The starting design is a 66-residue helical minibinder that lays its first helix across strands and loops of the bacterial cysteine protease YraA, with the end of its third helix alongside.

Target: MKKVSVILADGFEEIEALTAVDLLRRAQIYVDTVSITEEYTVHGAHGINVQTEDLFEEVNFVESDMIVLPGGMPGTLNLDAHSGVRRVVKDFFEEGKYIGAICAGPTVLANLGLLKGKRITCHPTVEQDIQGAVITKVPVTVDNNVITGRGAGAAVDFALKLIEVLAGSDKAKRDWRDDCV

Starting design: GASHLTRRERREFAVRREAKTIFMELHDEFDVPNMTVDEFVALAKEQGYDDPEIIESLVDFHYMYQ

The two are predicted to dock like this:
Amino acid sequence: MKKVSVILADGFEEIEALTAVDLLRRAQIYVDTVSITEEYTVHGAHGINVQTEDLFEEVNFVESDMIVLPGGMPGTLNLDAHSGVRRVVKDFFEEGKYIGAICAGPTVLANLGLLKGKRITCHPTVEQDIQGAVITKVPVTVDNNVITGRGAGAAVDFALKLIEVLAGSDKAKRDWRDDCV
Amino acid sequence: GASHLTRRERREFAVRREAKTIFMELHDEFDVPNMTVDEFVALAKEQGYDDPEIIESLVDFHYMYQ
């Protein structure tokens, strides 16, 4: 069973995070929801609170096949400020393990200097903050082990691409033939 | 972290964490997605997992991944 760690900070974007969690689980991909705070409950940017499964320090990221960085404000700023998140992102990037980042989430990779020469998408409001990348401005972009999404309006397409890279296109289609995706 | 958790709440998280590991192991070895909840519970008991708290948590995981 493939394992995904979805990393949540206070101020995370609920559509982006919860769509990924829901669709990945429906695809039989194990999802661990991870709080970077001292509490298991994390407060979403639009007031939806989520009880996570693990605190960041409780997770063995060696066992994770993918990490996912939702957008949202201040959620993205809180992810970027967390030294452990920055280390894990760097480790996954260098090891060729998958990183999903959506909306403002790609700025975490950009601030580590990881997106130079990469093709990515992101929220229009952070495009100027991402230096050295080719901003594709499409809903979802894959460049090697980095999967990026534009924002909440691309959340379904982003989640389906995560399923595709981990488990194949047939698995991604199986989730939502009847839900018109 | 977890400074506000009671002894009971810490127990519940520990049980849930153990059940996550068991769920992933059973899912890797058996065709769990095609099982009913009753078939999955029977499988878990055959594999030696018969603690009621563990079984309850495994049932939650089975529904979660439907």

Nothing here is measured in a lab: every structure and outcome is computed.

On helix 1, binder Arg17 forms salt bridges with target Asp54 and Glu58, and binder Lys20 with target Asp32 and Asp54. Binder Leu5 and Phe13 rest on target Tyr40, and binder Met24 on target Tyr30. From helix 3, binder Tyr65 reaches target Arg25 and Tyr30. Each trial changes the baseline, the best binder so far.

Does R16Y/R17K/K20R make this a better binder?

Prediction: Yes, it does. Along helix 1, Tyr16 packs against and hydrogen-bonds to target Glu53, where arginine had no steady partner. Lys17 keeps both salt bridges and adds a hydrogen bond to target Tyr40. Arg20 adds a bridge to target Glu53 and a hydrogen bond to target Tyr30. No single change can take the credit, and all three enter the baseline.

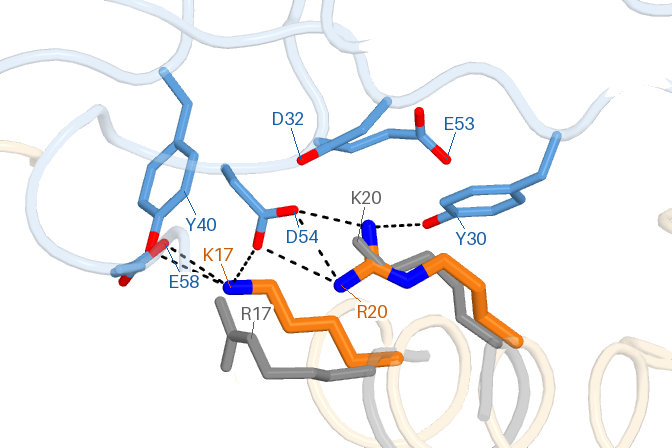
K20R and R17K near target Tyr30, Asp32, Tyr40, Glu53, Asp54 and Glu58, with old side chains gray, new ones orange and target residues blue. These views use one predicted model apiece and draw its polar contacts as dashes; the discussion ignores those that don't recur across predictions.

Which label fits F13M/R20E/M64L: beneficial, detrimental or neutral?

Prediction: Strongly detrimental. The binder has no reliable placement. Its Phe13 lay against target Tyr40 and Glu53, and its Met64 against target Arg25. Reversing the charge at position 20, amid three target acids, is a likely cause, though not isolated here.

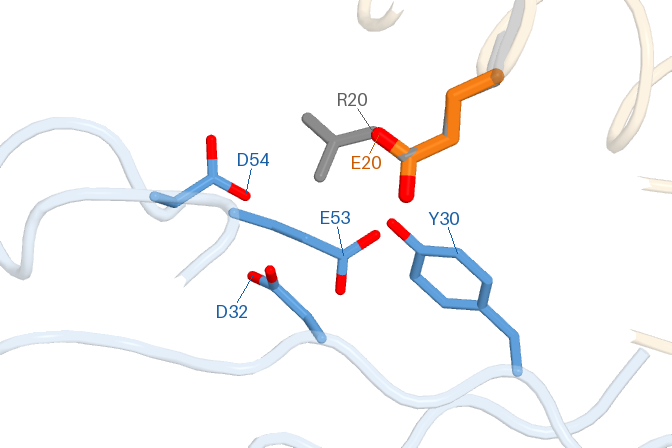
R20E laid onto the earlier pose, near target Tyr30, Asp32, Glu53 and Asp54.

Would the Y16H/R20Y/P33L variant outcompete the baseline for the target?

Prediction: No, plausibly it would lose badly. No convincing complex emerges. Tyrosine cannot replace Arg20's salt bridges, but disturbing Tyr16's bond to target Glu53, or the loop contact of Pro33 with target Gln28, may also matter.

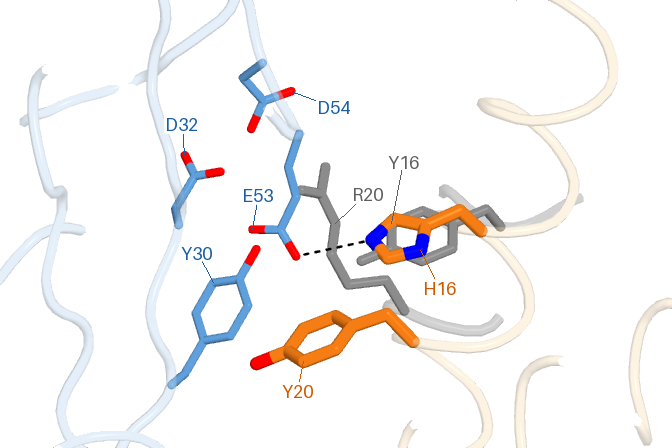
R20Y and Y16H near target Tyr30, Asp32, Glu53 and Asp54.

Does the A2G/F13A/R20E variant bind more tightly than the baseline?

Prediction: No, less tightly. Binder Glu20 still touches target Tyr30, but trades three salt bridges for a like charge near target Glu53. Binder Ala13 and Gly2 make no steady contact, though Ala2 only grazed the target. Binder Lys17 also lets go of target Tyr40 and Glu58.

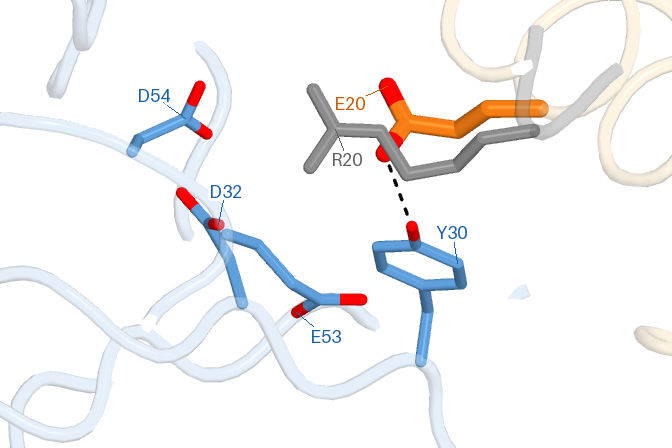
R20E near target Tyr30, Asp32, Glu53 and Asp54.

Is binding preserved, improved or reduced following F13L?

Prediction: Improved. Leucine on helix 1 keeps the packing against target Tyr40 and drops that against target Glu53. Binder Leu5 settles onto the same tyrosine, while Lys17 loses its hydrogen bond to it. A smaller hydrophobic side chain may fit this spot better. Leu13 joins the baseline.

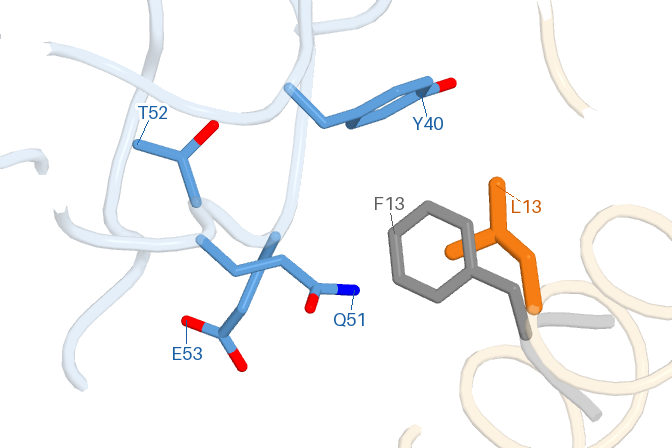
F13L near target Tyr40, Gln51, Thr52 and Glu53.

Does K17V make this a better binder?

Prediction: No, a far worse one. Short, uncharged valine cannot reproduce lysine's bridges to target Asp54 and Glu58, which probably explains why the binder no longer docks convincingly.

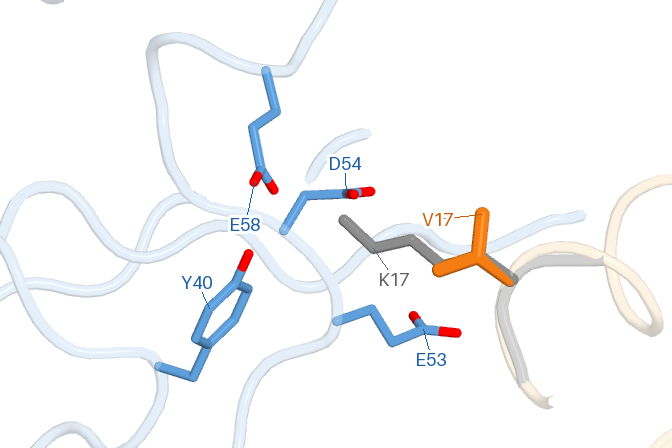
K17V laid onto the earlier pose, near target Tyr40, Glu53, Asp54 and Glu58.

Is R20K beneficial, detrimental or neutral?

Prediction: Detrimental. Lysine still bridges to target Asp32 and Glu53 but loses target Asp54 and Tyr30. Charge alone seems insufficient: arginine's broad, flat tip may suit this site better.

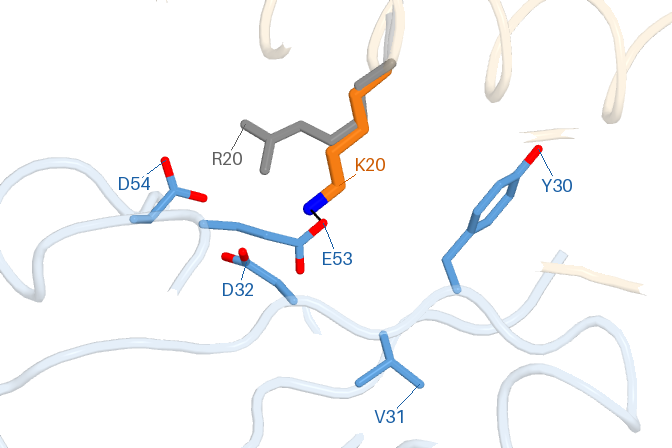
R20K near target Tyr30, Asp32, Glu53 and Asp54.

Would the R20E variant outcompete the baseline?

Prediction: No, plausibly it would lose by a wide margin. This change alone leaves no dependable pose, presumably because target Asp32, Glu53 and Asp54 repel glutamate where they attracted arginine. The contacts do not explain why A2G/F13A/R20E suffers less.

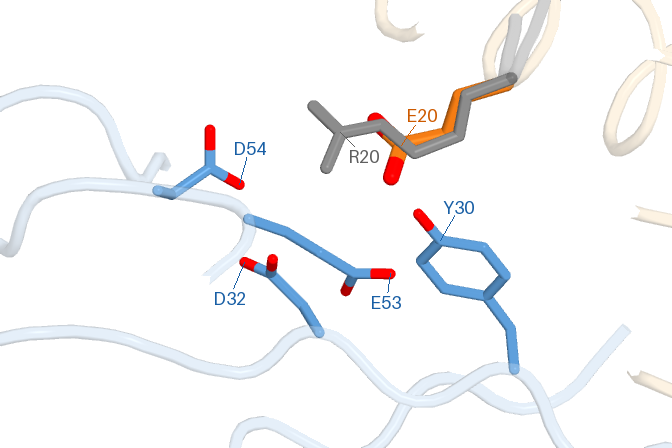
R20E beside target Tyr30, Asp32, Glu53 and Asp54.

Does the L13A variant bind more tightly than the baseline?

Prediction: No, less tightly. Target Tyr40 loses contact with both position 13 and binder Ser3. Alanine appears too short to cover the ring as leucine does, so shrinking this side chain helps only so far.

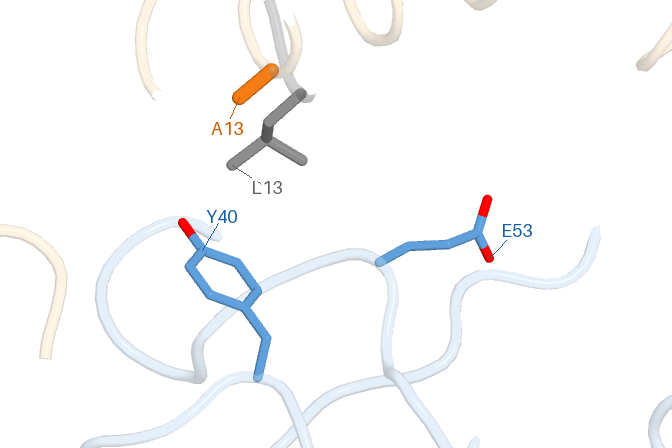
L13A near target Tyr40 and Glu53.

Is binding preserved, improved or reduced following Y16F/R20Q/F23W?

Prediction: Greatly reduced. Binder Phe16 still lies against target Glu53 but has no hydroxyl to bond with it. Neutral Gln20 holds target Tyr30 and forfeits every salt bridge. Binder Trp23 leans on target Met1, which phenylalanine only brushed. The lost polar contacts probably outweigh that gain.

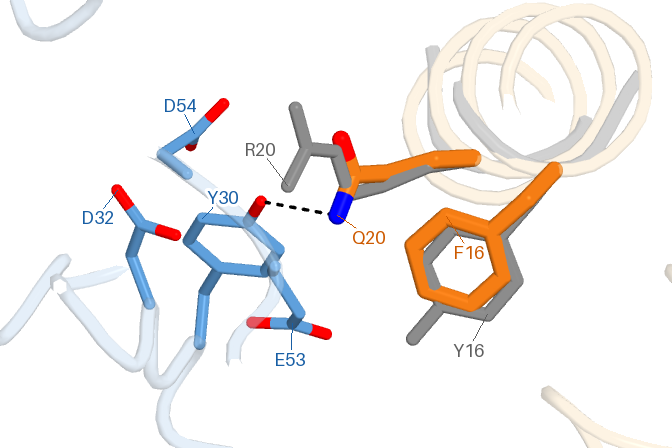
R20Q and Y16F near target Tyr30, Asp32, Glu53 and Asp54.

Does S3L make this a better binder?

Prediction: No, it is about the same. In the binder's opening loop, position 3 leaves target Tyr40, while Gly1 gains a backbone hydrogen bond with target Glu38. These contacts may offset each other or matter little. The baseline keeps Ser3.

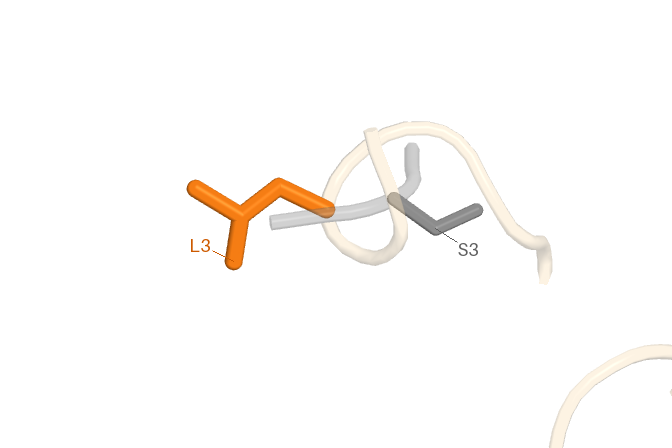
S3L with the old binder laid onto the new pose and no target residue near enough to draw.

Which label fits Y65V: beneficial, detrimental or neutral?

Prediction: Strongly detrimental. On helix 3, Tyr65 packs against target Met1, Arg25 and Tyr30 and makes hydrogen bonds with target Arg25, Gln28 and Val31. Valine has neither ring nor hydroxyl, a likely reason the binder's placement becomes uncertain.

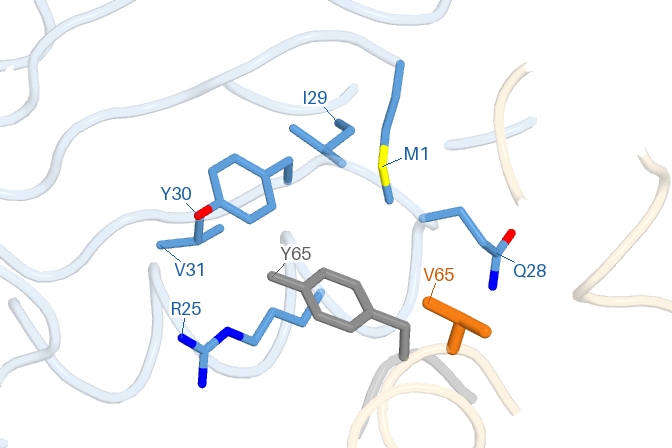
Y65V laid onto the earlier pose, near target Met1, Arg25, Gln28, Tyr30 and Val31.

Would the M24Y variant outcompete the baseline?

Prediction: Yes, plausibly it would. Methionine on helix 1 touched only target Tyr30. Tyrosine keeps that contact, adds a backbone hydrogen bond there, packs against target Lys3 and hydrogen-bonds to target Asp32. A ring with a polar tip seems to suit this mixed surface. Binder His27 also takes over Arg20's contacts with target Tyr30. Tyr24 enters the baseline.

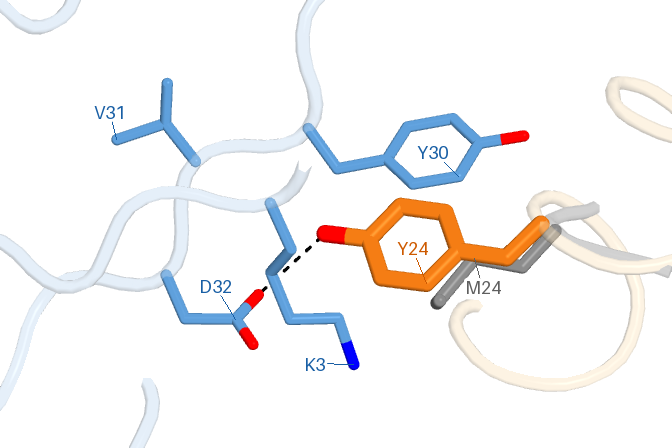
M24Y near target Lys3, Tyr30, Val31 and Asp32.

Does the Y16W/Y24W/Y65Q variant bind more tightly than the baseline?

Prediction: No, far less tightly. No trustworthy pose remains. The three tyrosines hydrogen-bonded to target Glu53, Asp32 and Arg25, respectively. Lost hydroxyls or bulky tryptophans could be responsible, but the effects cannot be separated.

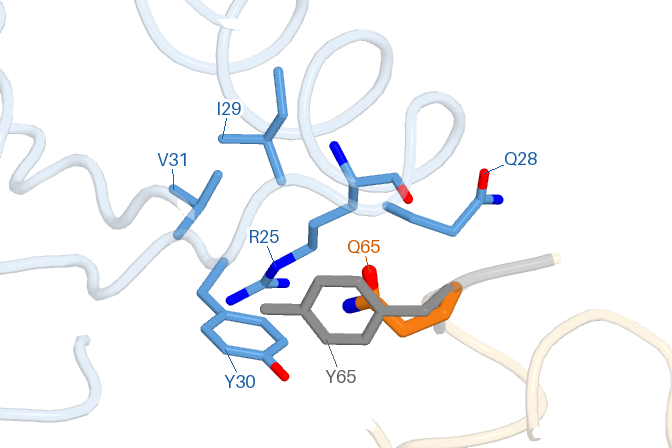
Y65Q laid onto the earlier pose, near target Arg25, Gln28, Tyr30 and Val31.

With binder Tyr24 in place, is binding preserved, improved or reduced following R20K?

Prediction: Reduced. Lysine keeps the bridges to target Asp32 and Asp54 and even adds one to target Glu53, but loses arginine's packing against target Asp32. Again, shape appears to matter alongside charge.

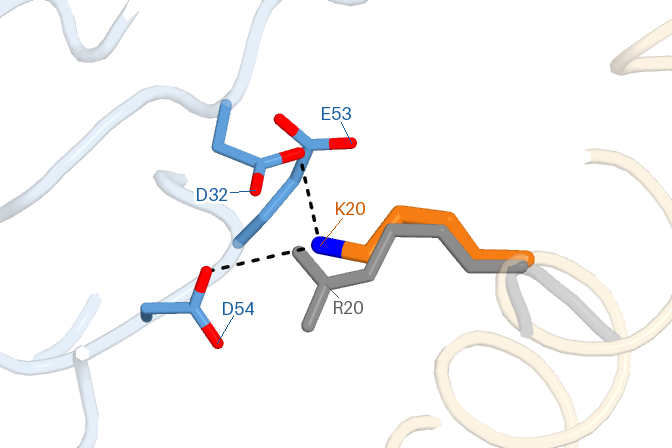
R20K near target Asp32, Glu53 and Asp54.

Does F61G make this a better binder?

Prediction: No, a much worse one. Binder Phe61 only skims target Glu53, yet without it Tyr24 loses target Lys3 and Asp32, and Arg20 stops packing against that aspartate. The ring may brace the binder's fold, and flexible glycine may also loosen helix 3.

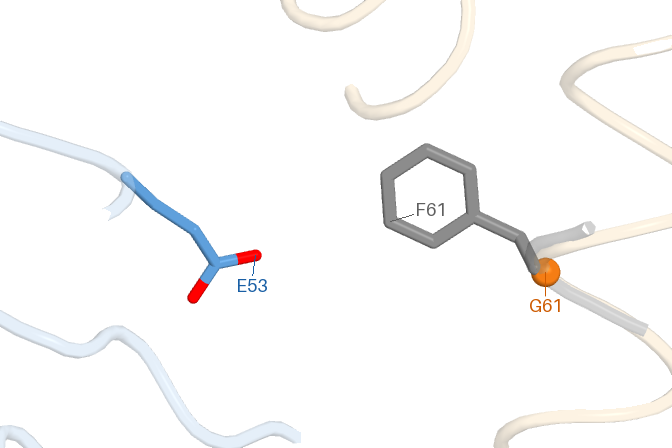
F61G near target Glu53.

Is K17E beneficial, detrimental or neutral?

Prediction: Severely detrimental. The binder cannot be placed with confidence. Glutamate would face target Asp54 and Glu58, lysine's former partners. Together with K17V, this suggests the position needs a positive charge.

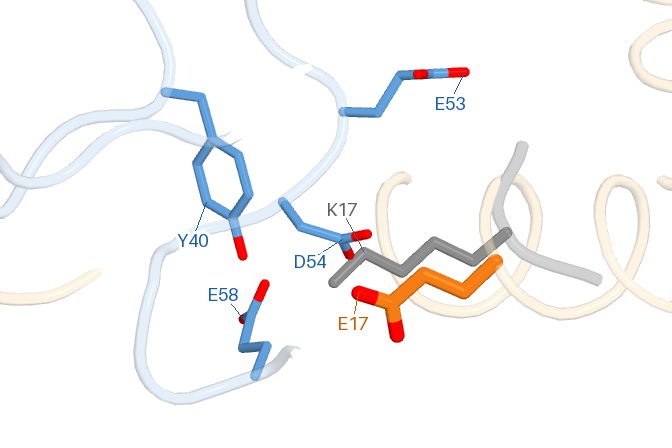
K17E near target Tyr40, Glu53, Asp54 and Glu58.

Would the Y65K variant outcompete the baseline?

Prediction: No, plausibly it would lose heavily. No well-defined complex forms. Like valine and glutamine, lysine lacks the ring that lay against target Arg25 and Tyr30, and that arginine may also repel it.

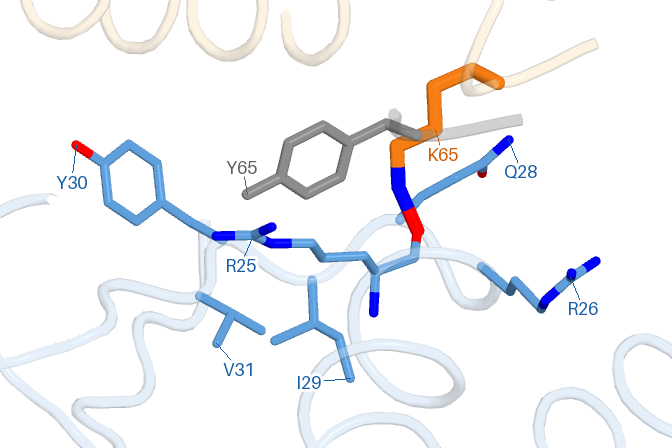
Y65K near target Arg25, Arg26, Gln28, Tyr30 and Val31.

The best design overall carries F13L/R16Y/R17K/K20R/M24Y. Its modelled interface is confident, and it is predicted to bind far better than the starting design.

Final design: GASHLTRRERRELAVYKEARTIFYELHDEFDVPNMTVDEFVALAKEQGYDDPEIIESLVDFHYMYQ

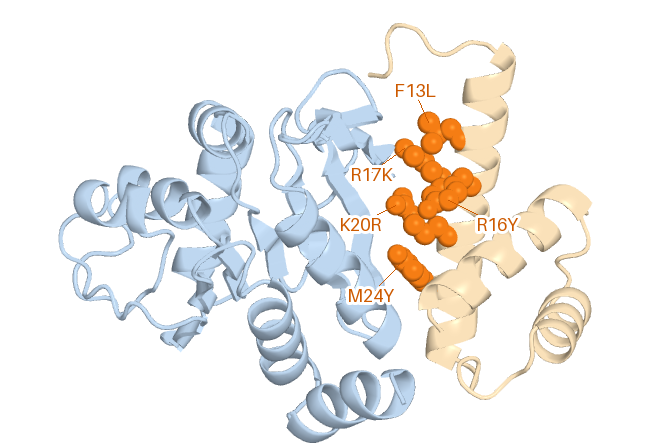
The whole final complex, target pale blue and binder pale orange, with side chains that differ from the start as orange spheres.

The predictions favor a binder that meets the target's acidic patch with positive charge: Lys17 toward target Asp54 and Glu58, and arginine in preference to lysine at position 20, toward target Asp32 and Asp54. Around these they favor tyrosines that both pack and hydrogen-bond: Tyr24 among target Lys3, Tyr30 and Asp32, and Tyr65 against target Arg25 and Tyr30. Binder Tyr16 on target Glu53 fits the pattern, though it is never tested alone. At position 13, leucine suits target Tyr40 better than phenylalanine or alanine does, and binder Phe61 is worth keeping, probably as structural support. The predictions advise against acidic or uncharged residues at 17 and 20, glycine at 61, and giving up the tyrosine at 65.